Client: A lone tryptophan sits in a loop of my target, a translation elongation factor EFTu/EF1A C-terminal domain-containing protein.

The target sequence is: MQQGGKKTIPINIKYYVITQPMKGKSGDISSWSLVLNVQRCELLEPDQRVGFGKAYFLVEDAPSFLLKKGFTMNIYEGSKLVGKAEVL

The starting minibinder is: GEGEVKVTPAPGAPGPPASEEEMYRRLMKDSSYSHIVMMELLMREGKLKKKQKKKFSRIFNRLFDKYKKKYGLKKEAFEKLMERIVKELKQ

Consultant: Every structure and binding effect here is computed, not measured. Each candidate edits the working design, the best binder so far. Contact partners are target residues unless I say otherwise.

Client: Binder Glu2, in a loop, rests against target Lys54. Any binding penalty from Glu2Met?

Consultant: None predicted, and no bonus either. Methionine keeps Lys54 and adds Tyr56, apparently to little effect.

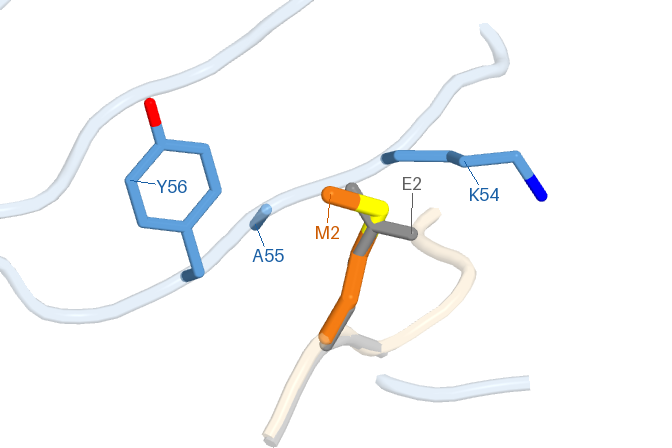
Glu2Met beside target Lys54 and Tyr56, with the old side chain gray, the new one orange and target residues blue. The close-ups each come from a single predicted structure, whose polar contacts are dashed; the text goes by what most predictions agree on, which may be fewer bonds.

Client: Strand residue Val7 touches target Leu36 and pairs backbones with Gly51; Arg26, in the binder's first helix, has no steady partner. Is Val7Asp with Arg26Ile deleterious?

Consultant: Yes, predicted binding worsens, and no reliable pose emerges. A charge replacing valine may disrupt the strand pairing, though neither edit is isolated.

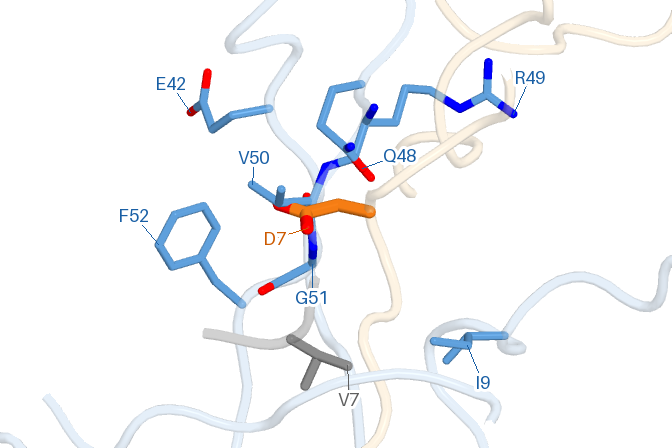
Val7Asp laid onto the earlier pose, near target Val50, Gly51 and Phe52.

Client: In the binder's opening loop, Glu2 touches Lys54 and Gly3 bonds to Ala55's backbone. Is Glu2Asp with Gly3Ser an improvement or a regression?

Consultant: Neither; it is modelled on par. Both contacts survive, which may explain the tie, and serine also reaches Leu67.

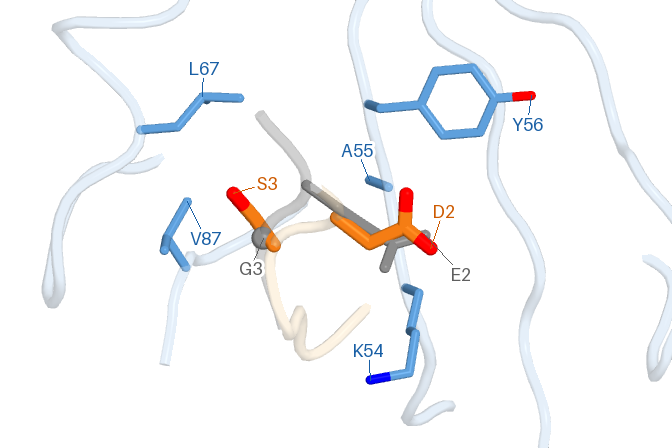
Glu2Asp and Gly3Ser near target Lys54, Ala55 and Leu67.

Client: Binder loop residue Pro16 contacts Ile9, Val38, Arg49 and Val50, while Pro17 only grazes the target. Could you tell me whether Pro16Phe with Pro17Glu improves affinity?

Consultant: Predicted affinity is steady. Phenylalanine adds Ile11, Cys41 and Gly51, and glutamate pairs backbones with Ile9, without evident benefit.

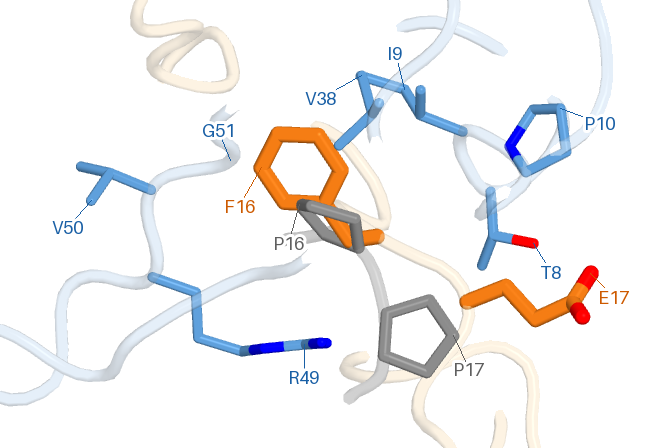
Pro16Phe and Pro17Glu near target Ile9, Val38 and Arg49.

Client: Binder strand residue Glu4 forms a salt bridge with Lys54 and a backbone bond with Leu88. Any penalty from Glu4Asn, plus Arg26His at that unengaged helix position?

Consultant: No computed penalty or bonus. Asparagine hydrogen-bonds to Lys54 and keeps the backbone bond, so the charge seems dispensable. Histidine finds no steady partner.

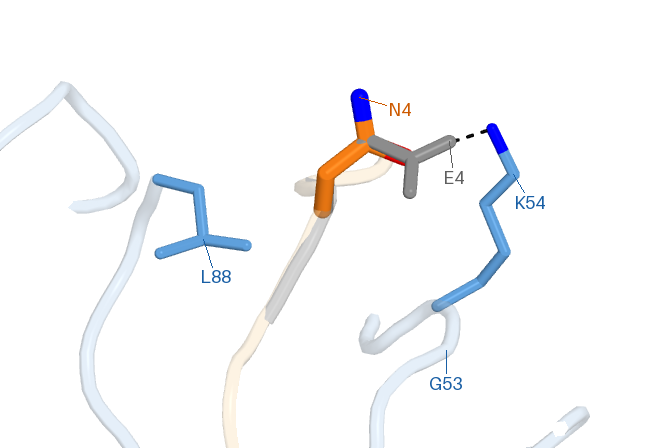
Glu4Asn near target Lys54 and Leu88.

Client: Binder loop residue Ala18 brushes Ile11 and Cys41. Is Ala18Glu deleterious?

Consultant: No, it is predicted neutral. Glutamate merely skims Gln3 and Arg49, probably too loosely to matter.

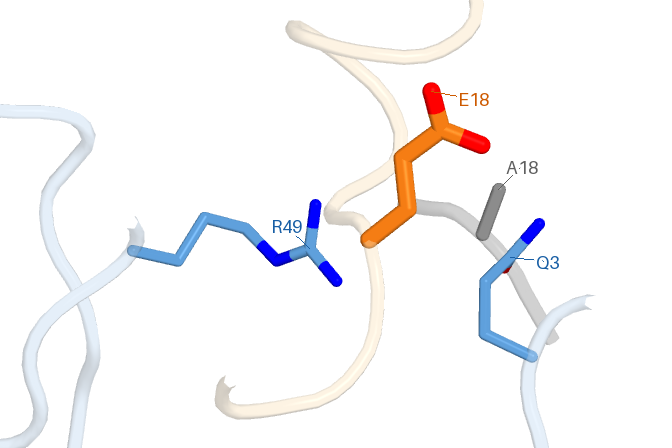
Ala18Glu near target Gln3 and Arg49, with the old binder laid onto the new pose.

Client: How does Pro16Phe alone compare, replacing the proline against target Ile9, Val38 and Val50?

Consultant: On par, by prediction. The pose shifts and the ring again spreads onto Ile11 and Cys41, so broader contact need not mean a better design.

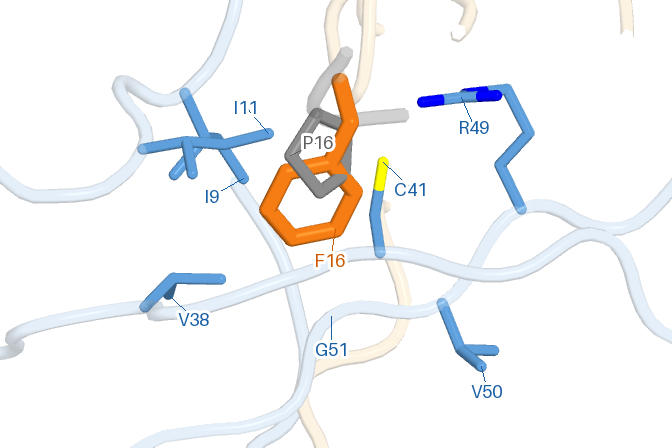
Pro16Phe among target Ile9, Ile11, Val38 and Cys41.

Client: Binder Ala18 makes only glancing contact, and Glu40, in the second helix, nothing steady. Does Ala18Lys with Glu40Gln improve affinity?

Consultant: Yes, predicted affinity improves greatly, and this becomes the working design. In a shifted pose, Gln40 lies against Trp32, that lone tryptophan, plus Leu58 and Val59, and hydrogen-bonds to Ser31 and Ser33. Binder Lys18 only grazes Ile13, and binder Glu4 loses its salt bridge. A neutral amide is plausibly easier to bury here than a carboxylate, but the credit belongs to the pair.

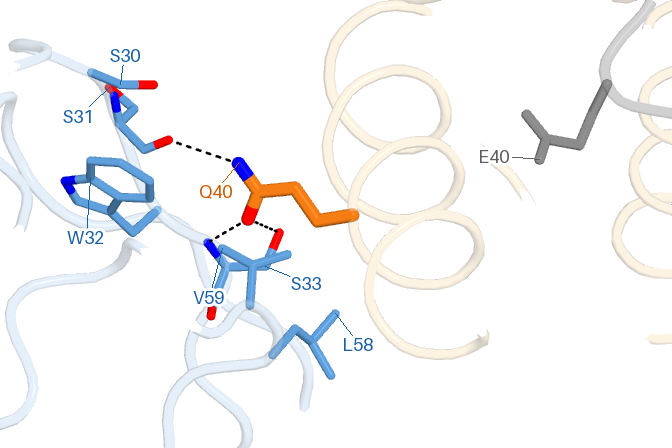
Glu40Gln near target Ser31, Trp32, Ser33 and Leu58, with the old binder laid onto the new pose.

Client: Binder Glu4 retains its bond to Leu88, and binder loop residue Gly15 skims Tyr15. Any penalty from Glu4Gln with Gly15Leu?

Consultant: None expected, nor any gain. Glutamine preserves the backbone bond and touches Lys54, while leucine finds little to hold.

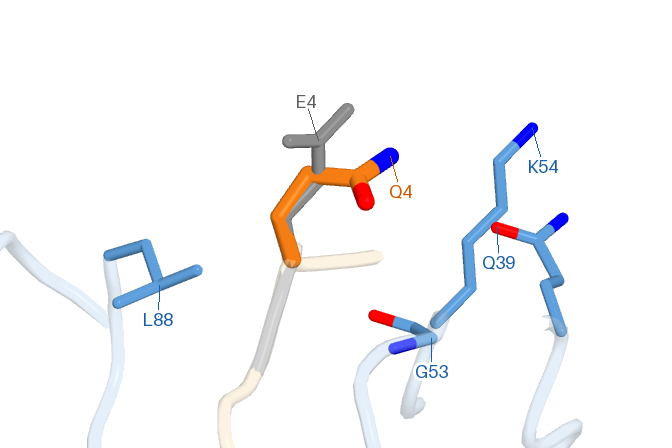
Glu4Gln near target Lys54 and Leu88.

Client: Binder Pro16 now meets Tyr15 and Val38. Tyr33, in the second helix, bonds to target Tyr16's backbone and touches Ile18, Glu77 and Gly78. Is Pro16Tyr with Tyr33Lys deleterious?

Consultant: Yes, severely so in the prediction. The new tyrosine hydrogen-bonds to the target backbone and lysine forms a salt bridge with Glu77, so the contacts don't explain the loss. Proline's rigidity might matter in this pose, but either edit could be responsible.

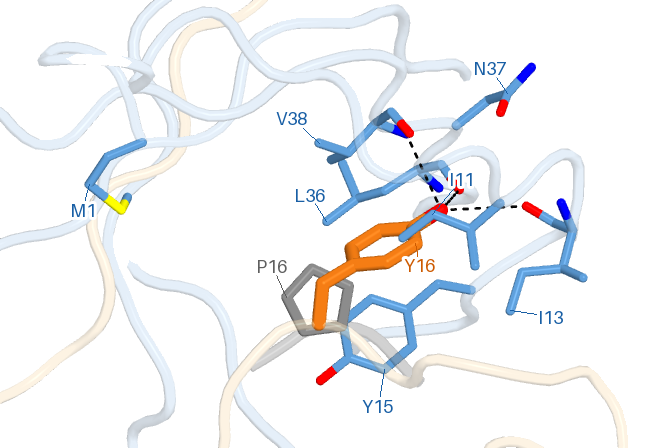
Pro16Tyr near target Ile13, Tyr15, Leu36 and Val38.

Client: Binder loop residue Asp30 brushes Glu77, Gly78 and Ser79. Is Asp30Thr, with Pro16Asn at that same proline, an improvement or a regression?

Consultant: A large predicted regression. Asparagine still meets Tyr15 and Val38, but the pose shifts and binder Tyr33 loses contact with Glu77 and Gly78. Losing proline is again a suspect, though unproven.

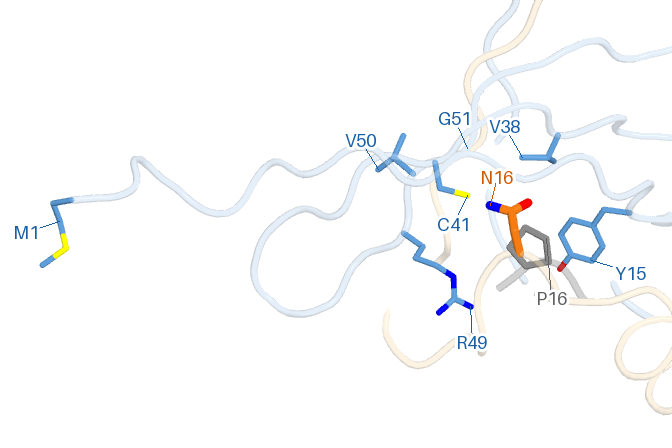
Pro16Asn near target Tyr15, Val38 and Arg49.

Client: In the binder strand, Glu4 pairs with Leu88, while Lys6 pairs with Glu86 and lies against Val50, Phe52 and Leu88. Would Glu4Pro with Lys6Phe improve affinity?

Consultant: No, predicted affinity drops sharply, leaving no dependable pose. Proline lacks the backbone NH used in strand pairing, a plausible cause, although phenylalanine may contribute.

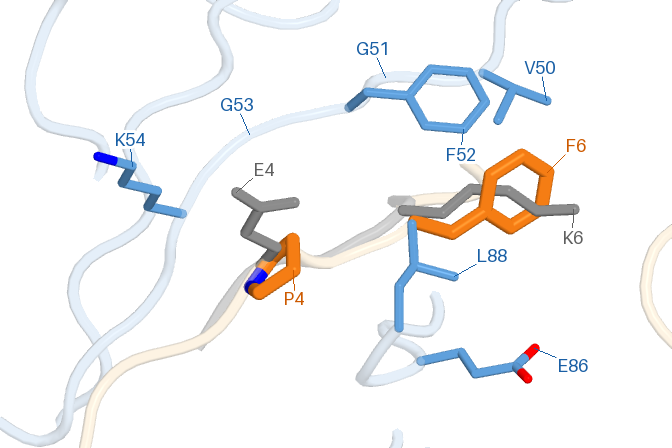
Glu4Pro and Lys6Phe near target Phe52, Glu86 and Leu88.

Client: Ile36, in the second helix, touches target Ile18. Any penalty from Ile36His?

Consultant: None; it's a predicted bonus, and joins the working design. Histidine keeps Ile18, adds Trp32, and hydrogen-bonds to Ser33 and Ser31's backbone, while binder Gln40 gives up its bond to Ser33's side chain. A ring that both packs and hydrogen-bonds probably suits this partly polar patch.

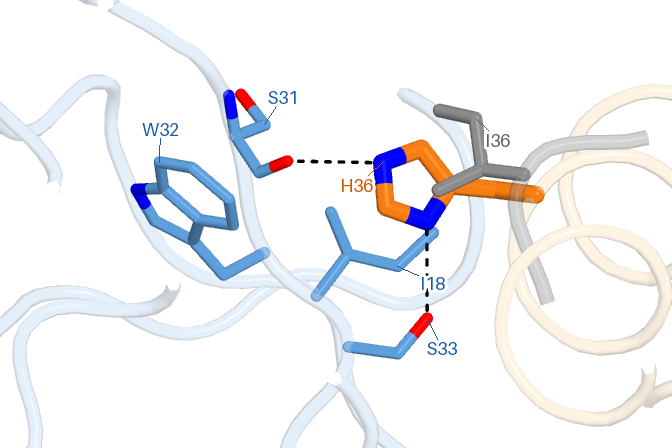
Ile36His beside target Ile18, Ser31, Trp32 and Ser33.

Client: Binder strand residue Thr8 pairs with Lys84, and binder loop residue Ser19 grazes Ile13. Is Thr8Ser with Ser19Asn deleterious?

Consultant: No, it is computed as neutral. Serine keeps the backbone bond, which presumably needs no threonine methyl, and asparagine stays peripheral.

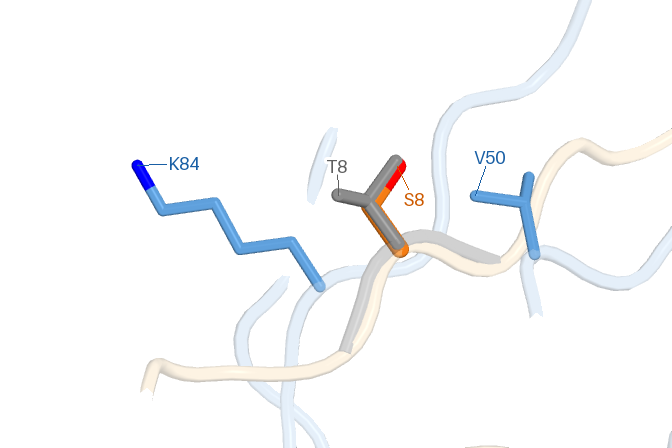
Thr8Ser near target Val50 and Lys84.

Client: Binder Tyr33 contacts Tyr16, Glu77 and Gly78. Is Tyr33Asn a step forward or back?

Consultant: Neither, by prediction. Asparagine loses Tyr16 but keeps the others and bonds to Gly78's backbone, perhaps compensating.

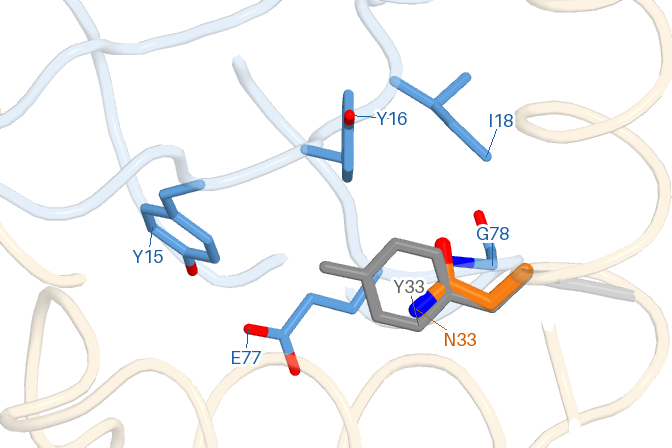
Tyr33Asn near target Tyr16, Glu77 and Gly78.

Client: Binder loop residue Ala10 bonds through its backbone to Gln48 and Val82. Does Ala10Glu raise affinity?

Consultant: No, modelled affinity holds steady. Glutamate adds Leu81 and keeps those bonds, which likely depend little on the side chain.

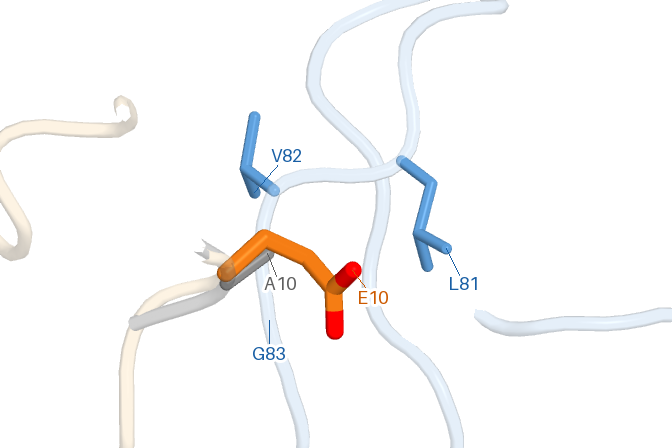
Ala10Glu near target Leu81 and Val82.

Client: Binder Glu2 now rests on Tyr56. Any cost to Glu2Gln?

Consultant: No predicted cost or benefit. Glutamine trades Tyr56 for packing and a hydrogen bond at Ala55, consistent with a tolerant chain end.

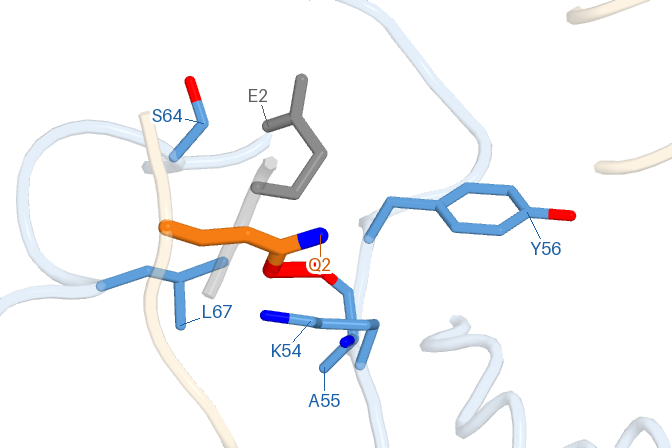
Glu2Gln near target Ala55 and Tyr56.

Client: Binder loop residue Pro11 skims Gln48. Arg44, in the second helix, lies against target Tyr56 and Leu58 and bonds to the backbone of Phe57 and Leu58. Is Pro11Ala with Arg44Trp deleterious?

Consultant: No, it is predicted neutral. Alanine stays marginal, and tryptophan retains the packing without the hydrogen bonds, suggesting they are dispensable.

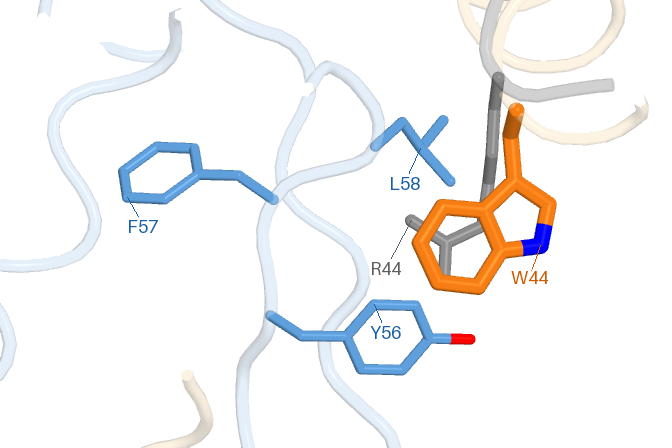
Arg44Trp beside target Tyr56, Phe57 and Leu58.

Client: Lys50, in the third helix, forms a salt bridge with target Asp28. Is Lys50Arg, with Arg44Ala at that same arginine, an improvement or a regression?

Consultant: Neither; it is modelled on par. Alanine keeps only Leu58, and the new arginine loses the bridge, just brushing Asp61. The lost contacts seem to be secondary.

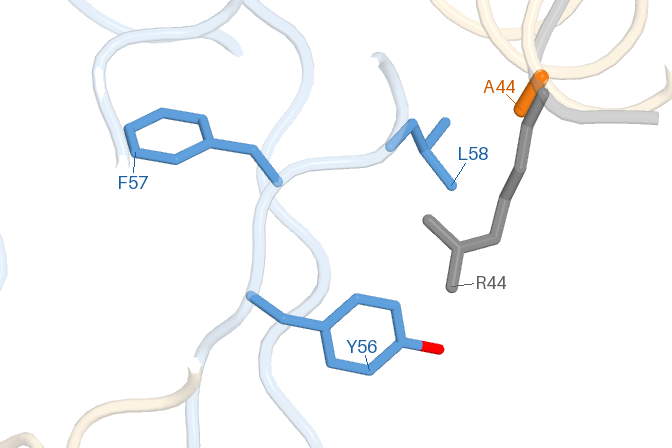
Arg44Ala beside target Tyr56, Phe57 and Leu58.

Client: Which design comes out best?

Consultant: The one carrying Ala18Lys, Glu40Gln and Ile36His, predicted to bind far better than the start, with a confidently modelled interface.

Its sequence is: GEGEVKVTPAPGAPGPPKSEEEMYRRLMKDSSYSHHVMMQLLMREGKLKKKQKKKFSRIFNRLFDKYKKKYGLKKEAFEKLMERIVKELKQ

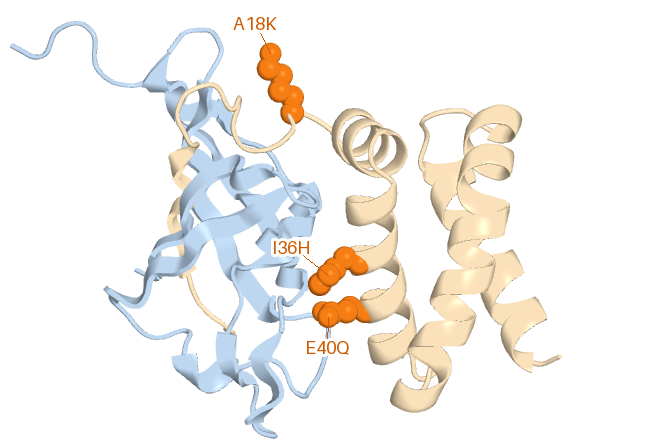
The final complex, target pale blue and binder pale orange, with the side chains from Ala18Lys, Ile36His and Glu40Gln as orange spheres.

Client: What does this target want from a binder?

Consultant: The predictions favor a binder strand, positions 4 to 8, pairing backbones with target Gly51 and Gly53 on one side and Lys84, Glu86 and Leu88 on the other. They also favor polar side chains that pack and hydrogen-bond around target Ser31, Trp32 and Ser33. Binder His36 is the clearest case, while Gln40 shares its evidence with Lys18. Between strand and helices, binder Pro16 seems worth keeping once it sits against target Tyr15 and Val38.

They argue against aspartate at binder position 7, proline at 4 alongside phenylalanine at 6, and tyrosine or asparagine at 16, though each warning comes from paired edits. Binder positions 2, 10 and 44 tolerate the replacements tried, and changing their contacts brings no predicted gain.